Interviewer: The binder covers a stretch of helix and loop where hydrophobic side chains lie among acidic ones, on a flavoprotein from unclassified Quadrisphaera.

The target sequence is: MSGSSSPRLLLLVTASSPLRSLHHGLAAARRRGAEVWVGASPDALPWLDEVAVVEATGHPLLNAGGPLPEGRPTVCVAPATFNTVNKLAAGIADTLVTAVAAEAVGLGSRVVVAPSFNTALLAHPVAQESRRRLESYGVHLLWPEVGNDSGDDDGGAHVEQWWEAVIERCELG

The starting minibinder, 73 residues long, is: MKIKEEFFKEFKELVEKDKGLFKDPSTYEQLLNAFKKAEDEEDFKRRLRVLLKAYGKDSKKLKELFEKYINKN

Computed backbone of the complex, before any changes:
């Protein structure tokens, strides 16, 4: 018997170039029948149009300290900046994104993290240490093979495929 | 556009008069950004209608403000 309710996703976004194409991730989640809530780090808020988010999801942006949907939703941090990855690995919970994700790890919820940052930062030894720590917490990583050095998101097929892979990793249905 | 400027003035006054209107202080800035993105009057009213559904149940004052500008000629 298929599930009696829609899968629930908290999509937590930070300020990296795939965010310019967030609609691909929202569409991919919708095709899987998910109820989606979007939360943003402070630096990501200016990238977003809350009207577009409400139109796509039916929900306002999540608020710091506000209520979260019940039912132990899947939590996805995508795109995750270098800063966000390292905070999650260190247990720093100082923003909406880091606090919600840290709590989800503690609760044993499914947590997916999809980093996107440049080649120099990918090569930094702290990034590799953070990867290992997150894996040890049971976090599911879509770890990049190459850095995101362009800074330009042209909205092309590769960023759409990236979002599709991120949402598939969430195993929503 | 003049309707958007009038709205921003009243919205700012409402938020200043009612310090508890939004529990998260960033909500005011988030809504301002969403309204600033409106390209014309029709898009502005569409944005008001979308956000009225999301926020209108929690505040009578906010509902009344949004409805005023949705209905303004």
């Amino acid at each position: 018997m298929s599930g009696s309710s829609s899968p629930r996703l908290l999509l937590l976004v930070t300020a990296s170039s795939p965010l310019r194409s967030l609609h691909h991730g929202l569409a991919a989640a919708r095709r899987r029948g998910a109820e989606v809530w979007v939360g943003a780090s402070p630096d990501a808020l200016p990238w977003l149009d809350e009207v577009a988010v409400v139109e796509a999801t039916g929900h306002p942006l999540l608020n710091a300290g506000g209520p979260l949907p019940e039912g132990r939703p899947t939590v996805c941090v995508a795109p995750a900046t270098f800063n966000t990855v390292n905070k999650l690995a260190a247990g720093i919970a100082d923003t909406l994104v880091t606090a919600v994700a840290a709590e989800a790890v503690g609760l044993g919820s499914r947590v997916v993290v999809a980093p996107s940052f440049n080649t120099a930062l990918l090569a930094h030894p702290v990034a590799q240490e953070s990867r290992r720590r997150l894996e040890s917490y049971g976090v599911h990583l879509l770890w990049p093979e190459v850095g995101n050095d362009s800074g330009d998101d042209d909205g092309g097929a590769h960023v759409e495929q990236w979002w599709e892979a991120v949402i598939e990793r969430c195993e929503l249905g | 556009m003049k309707i958007k400027e009038e709205f921003f003035k009243e919205f700012k006054e409402l938020v200043e008069k009612d310090k508890g209107l939004f529990k998260d202080p960033s909500t005011y800035e988030q809504l301002l950004n969403a309204f600033k993105k409106a390209e014309d009057e029709e898009d502005f009213k569409r944005r008001l209608r979308v956000l009225l559904k999301a926020y209108g149940k929690d505040s009578k004052k906010l509902k009344e403000l949004f409805e005023k500008y949705i209905n303004k000629n």

How is each mutation judged?

Designer: Every structure and outcome is computed, with nothing measured in a lab. Each candidate is made from the best design so far, the baseline, and compared with it.

Interviewer: Binder Arg46, in helix 3, forms a salt bridge with target Glu55. What does Arg46Trp do?

Designer: The candidate is predicted to bind far more weakly and is dropped. No reliable binding arrangement emerges. Tryptophan cannot replace the charge pairing, and its bulk may add to the cost.

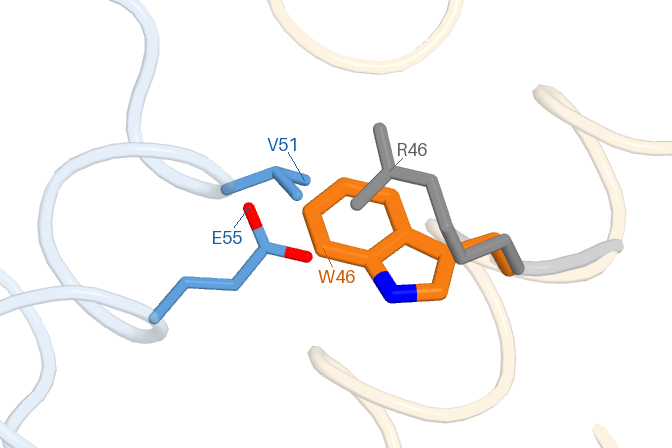
Arg46Trp overlaid on the baseline pose near target Val51 and Glu55, with the old side chain gray, the new one orange and target residues blue. Dashes in these pictures mark polar contacts in a single prediction; some don't hold up in repeat predictions, and the text doesn't count them.

Interviewer: In binder helix 2, Ala34 just grazes target Asp49, Glu50 and Val51. How does Ala34Leu fare?

Designer: Computed binding goes down sharply, so alanine stays. The binder's placement becomes uncertain, possibly because there is too little room here for leucine.

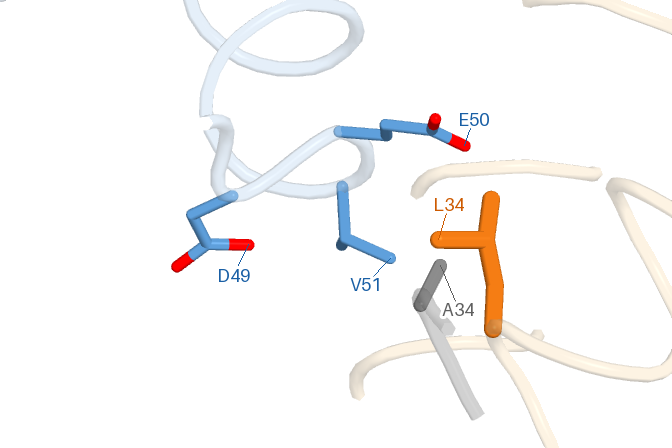
Ala34Leu beside target Asp49, Glu50 and Val51.

Interviewer: Binder Val50, in helix 3, rests against target Val51, Val54 and Glu55. What about Val50Leu?

Designer: It ranks far worse and is set aside. Leucine keeps the contact with Glu55 but loses the target valines. Both side chains are hydrophobic, so shape is the likely issue: leucine is longer and branches farther from the backbone.

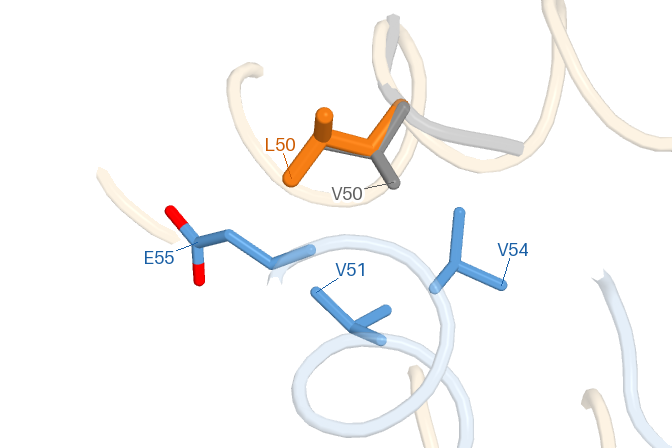
Val50Leu with target Val51, Val54 and Glu55.

Interviewer: Gly20Lys changes a binder loop residue that has no consistent contact with the target. What happens?

Designer: It is predicted to be neutral, and the baseline stands. Lysine finds no lasting partner either, which probably explains the result. Elsewhere, binder Gln30 picks up a contact with target Leu61, without evident benefit.

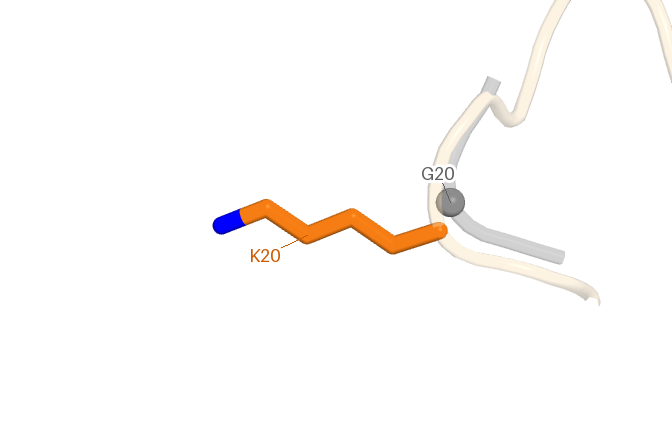
Gly20Lys, with no target residue near enough to be drawn.

Interviewer: And Val50Ala, where the binder's valine meets target Val51, Val54 and Glu55?

Designer: That is predicted to destabilize the complex, so valine remains. Alanine only brushes those residues, and seems too short to bury the hydrophobic surface that valine covers.

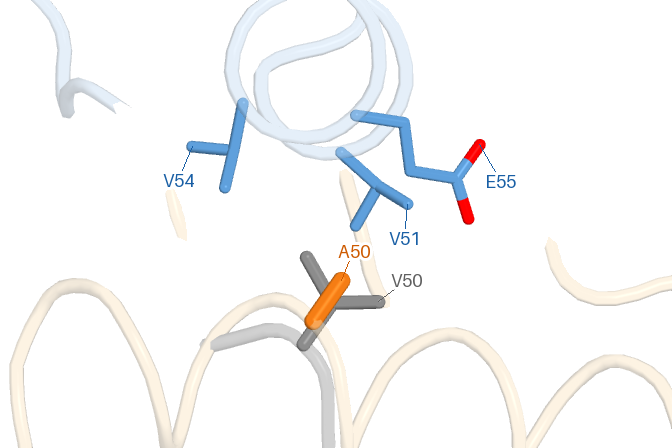
Val50Ala facing target Val51, Val54 and Glu55.

Interviewer: Binder Gln30, in helix 2, lies against target Leu45. How does Gln30His compare?

Designer: It ranks about the same and is not adopted. Histidine keeps the Leu45 contact, reaches target Leu61 and hydrogen-bonds to target Glu50. The contacts alone don't explain why this brings no gain.

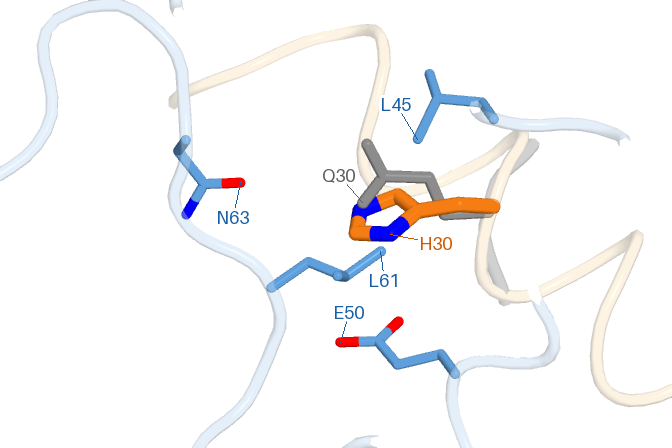
Gln30His among target Leu45, Glu50, Leu61 and Asn63.

Interviewer: Binder Ala54, in helix 3, touches target Val54 and Pro60. What comes of Ala54Ile?

Designer: This candidate is predicted to bind more tightly and becomes the baseline. Isoleucine has the same partners, but its larger hydrophobic side chain probably fills the space against the valine and the proline ring more completely.

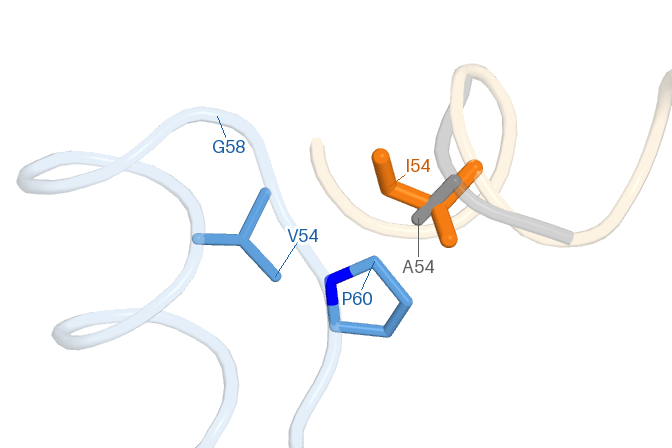
Ala54Ile near target Val54, Gly58 and Pro60.

Interviewer: In a binder loop, Asp24 leans on target Asn63 and hydrogen-bonds to the backbone of target Ala64. What does Asp24Asn change?

Designer: Computed binding stays about level, and aspartate is retained. Asparagine has a similar shape and makes the same contacts, suggesting that they do not need a negative charge.

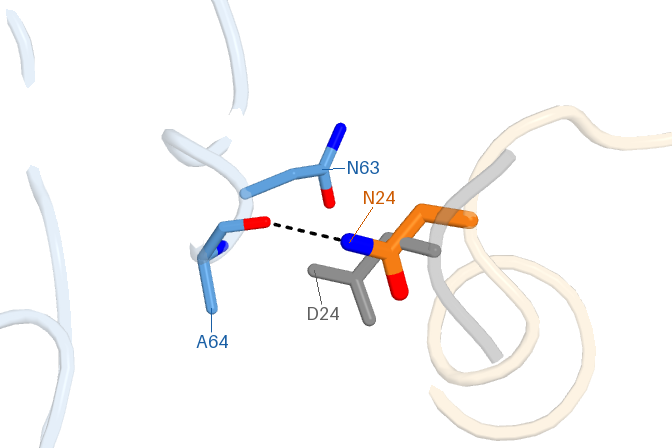
Asp24Asn alongside target Asn63 and Ala64.

Interviewer: How about Ala34Gln, at the binder alanine that lightly touches target Asp49, Glu50 and Val51?

Designer: It is predicted to be strongly deleterious and is discarded. Glutamine hydrogen-bonds to the backbone of target Leu48, Glu50 and Val51 and presses against Asp49 and Glu50, while binder Arg46 gains packing against target Glu55. However, binder Asp24 loses its hold on target Asn63 and Ala64, and binder Thr27 loses its hydrogen bond to Asn63. Accommodating glutamine may shift the binder, so that local bonds come at the expense of distant ones.

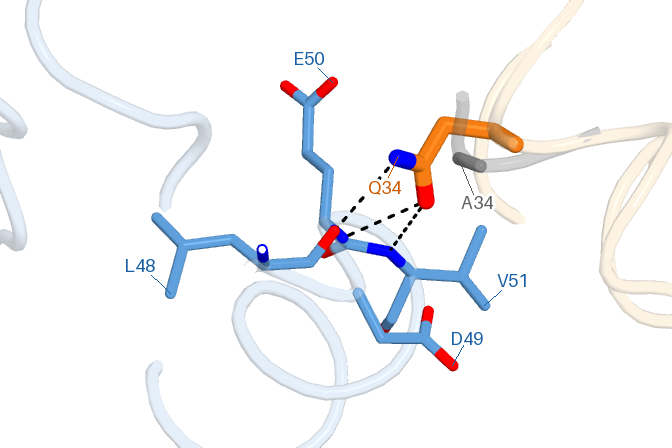
Ala34Gln with target Leu48, Asp49, Glu50 and Val51.

Interviewer: Val50Gln replaces the binder valine that sits against target Val51, Val54 and Glu55. Where does it rank?

Designer: Far worse than the baseline, which stays. The prediction settles on no dependable pose. A longer side chain with a polar amide is probably a poor match for the target's valines.

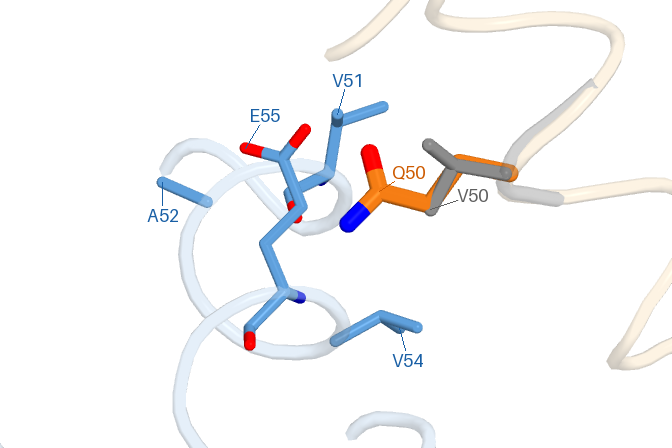
Val50Gln overlaid on the baseline pose near target Val51, Ala52, Val54 and Glu55.

Interviewer: In the current baseline, binder Gln30 contacts target Leu45 and Leu61. What does Gln30Arg do?

Designer: Computed binding goes up, so it joins Ala54Ile in the baseline. Arginine keeps the leucine contacts, forms a salt bridge with target Glu50, and hydrogen-bonds to target Asn63 and the backbone of Leu61. Binder Thr27 gives up its bond to Asn63. The trade likely pays because arginine's hydrocarbon stem can lie along the leucines while its charged tip reaches polar partners.

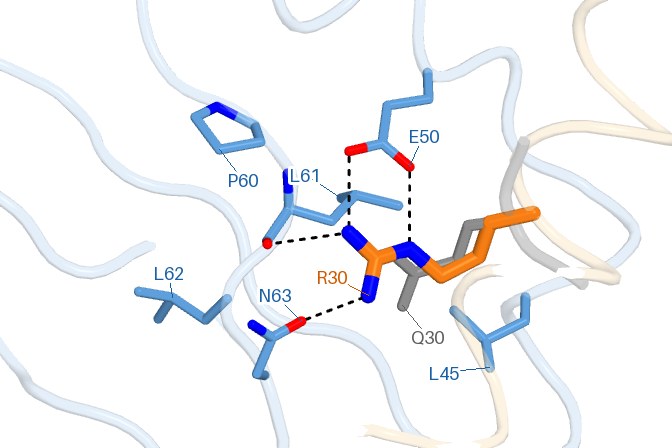
Gln30Arg among target Leu45, Glu50, Leu61 and Asn63.

Interviewer: Binder Asn33, in helix 2, skims target Leu45 and Pro46. What is the effect of Asn33Lys?

Designer: The candidate is predicted to bind more weakly, so asparagine stays. Lysine retains only a faint contact with Pro46. Binder Arg30 loses its packing against Leu45 and its bond to the backbone of target Leu61, and binder Asp24 loses its bond to target Ala64. A positive charge about a helical turn from Arg30 may push that arginine out of place.

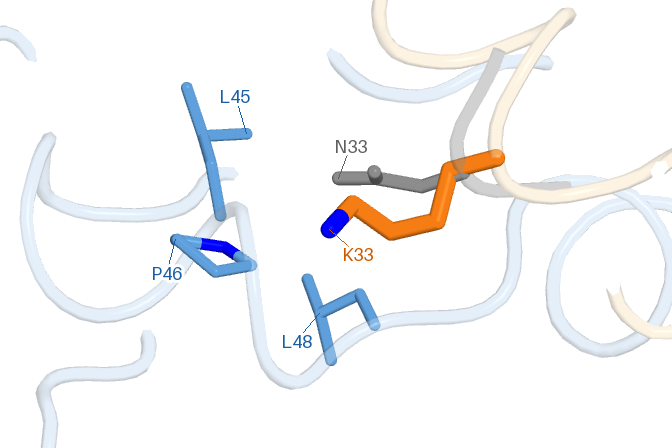
Asn33Lys near target Leu45, Pro46 and Leu48.

Interviewer: And Ala34Tyr, where the binder's alanine makes glancing contact with target Asp49, Glu50 and Val51?

Designer: It is predicted to destabilize the complex greatly and is not kept. The binder cannot be placed with confidence. As with leucine and glutamine, the likely problem is size at a point where the proteins approach closely.

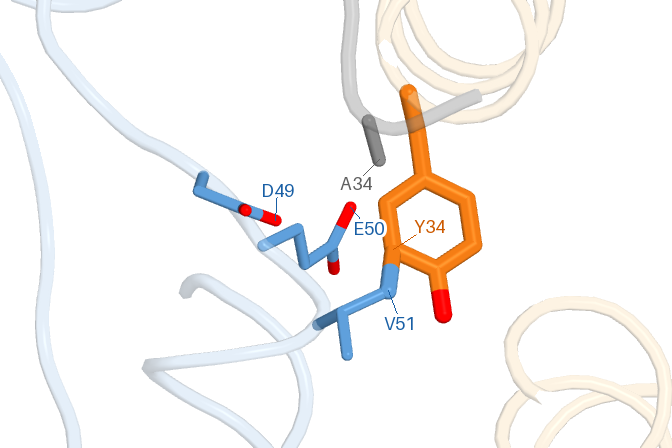
Ala34Tyr beside target Asp49, Glu50 and Val51.

Interviewer: Binder Lys37, in helix 2, lies against target Asp49. How does Lys37Arg fare?

Designer: The mutation is predicted to be neutral, so lysine remains. Arginine keeps that contact and adds hydrogen bonds to the backbone of target Pro46 and Trp47. These may do little more than replace bonds to water.

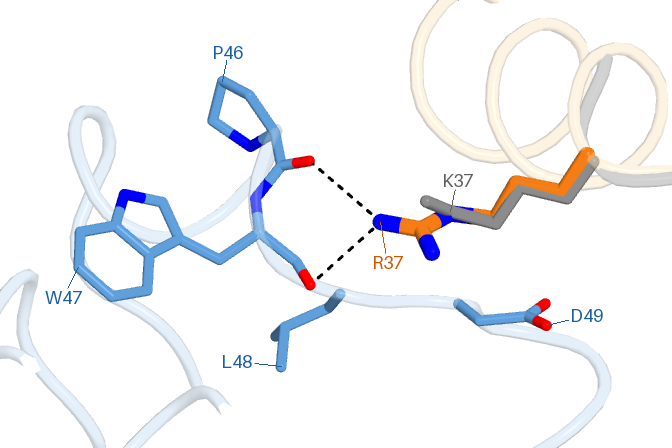
Lys37Arg with target Pro46, Trp47, Leu48 and Asp49.

Interviewer: Binder Arg30 touches target Leu45 and Leu61, pairs with Glu50, and bonds to Asn63 and the Leu61 backbone. What happens with Arg30Asp?

Designer: Computed binding goes down steeply, and arginine stays. Aspartate loses those contacts and puts a negative charge close to Glu50. Repulsion and the shorter reach probably both contribute.

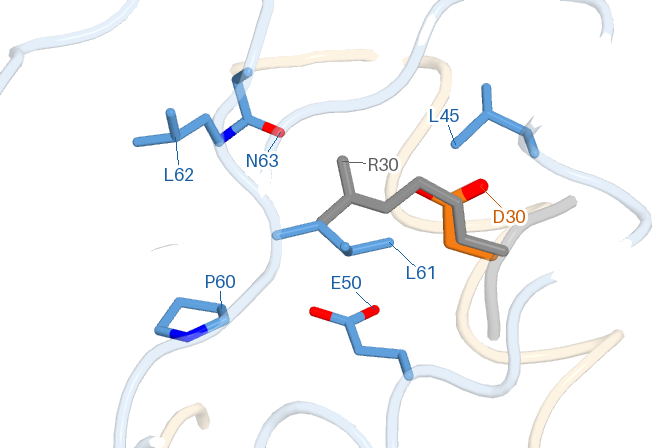
Arg30Asp among target Leu45, Glu50, Leu61 and Asn63.

Interviewer: Which design is best overall?

Designer: The one carrying Ala54Ile and Gln30Arg. It ranks far better than the start, and its interface is predicted with confidence.

Its sequence is: MKIKEEFFKEFKELVEKDKGLFKDPSTYERLLNAFKKAEDEEDFKRRLRVLLKIYGKDSKKLKELFEKYINKN

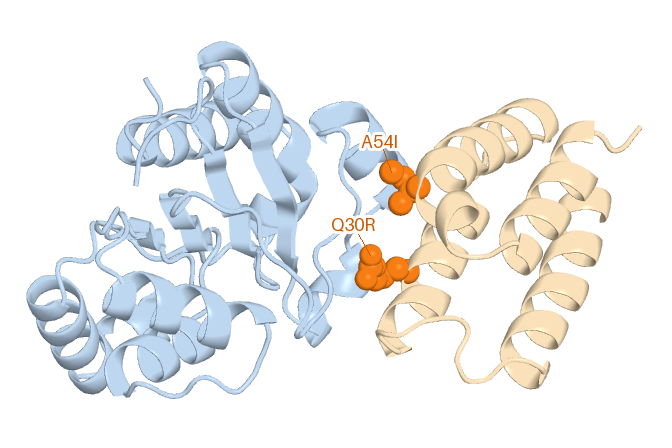
The final complex, with the target pale blue, the binder pale orange, and the side chains from Gln30Arg and Ala54Ile as orange spheres.

Interviewer: What does this target want from a binder?

Designer: The predictions favor a closely fitted hydrophobic center bordered by positive charges. On binder helix 3, Val50, Leu51 and Ile54 cover the patch formed by target Val51, Val54 and Pro60. Size preferences are local: binder position 54 does better with isoleucine than alanine, whereas position 50 prefers valine to the smaller, longer and polar replacements tried.

Around that center, binder Arg30, Arg46 and Arg47 pair with target Glu50, Glu55 and Asp49, respectively. Binder Tyr55 also hydrogen-bonds to Glu50, though it, Arg47 and Leu51 are untested by mutation. Binder position 24 accepts aspartate or asparagine against the target loop, and position 37 accepts lysine or arginine.

In the binder, the predictions disfavor enlarging Ala34, placing an acid at position 30, or exchanging Arg46 for tryptophan. Added positive charge appears useful where it meets an acidic partner, since lysine brings no gain at position 20 and ranks worse at 33. Likewise, new hydrogen bonds are not enough on their own, and the favored side chains are those that fit while leaving most of the interface in place.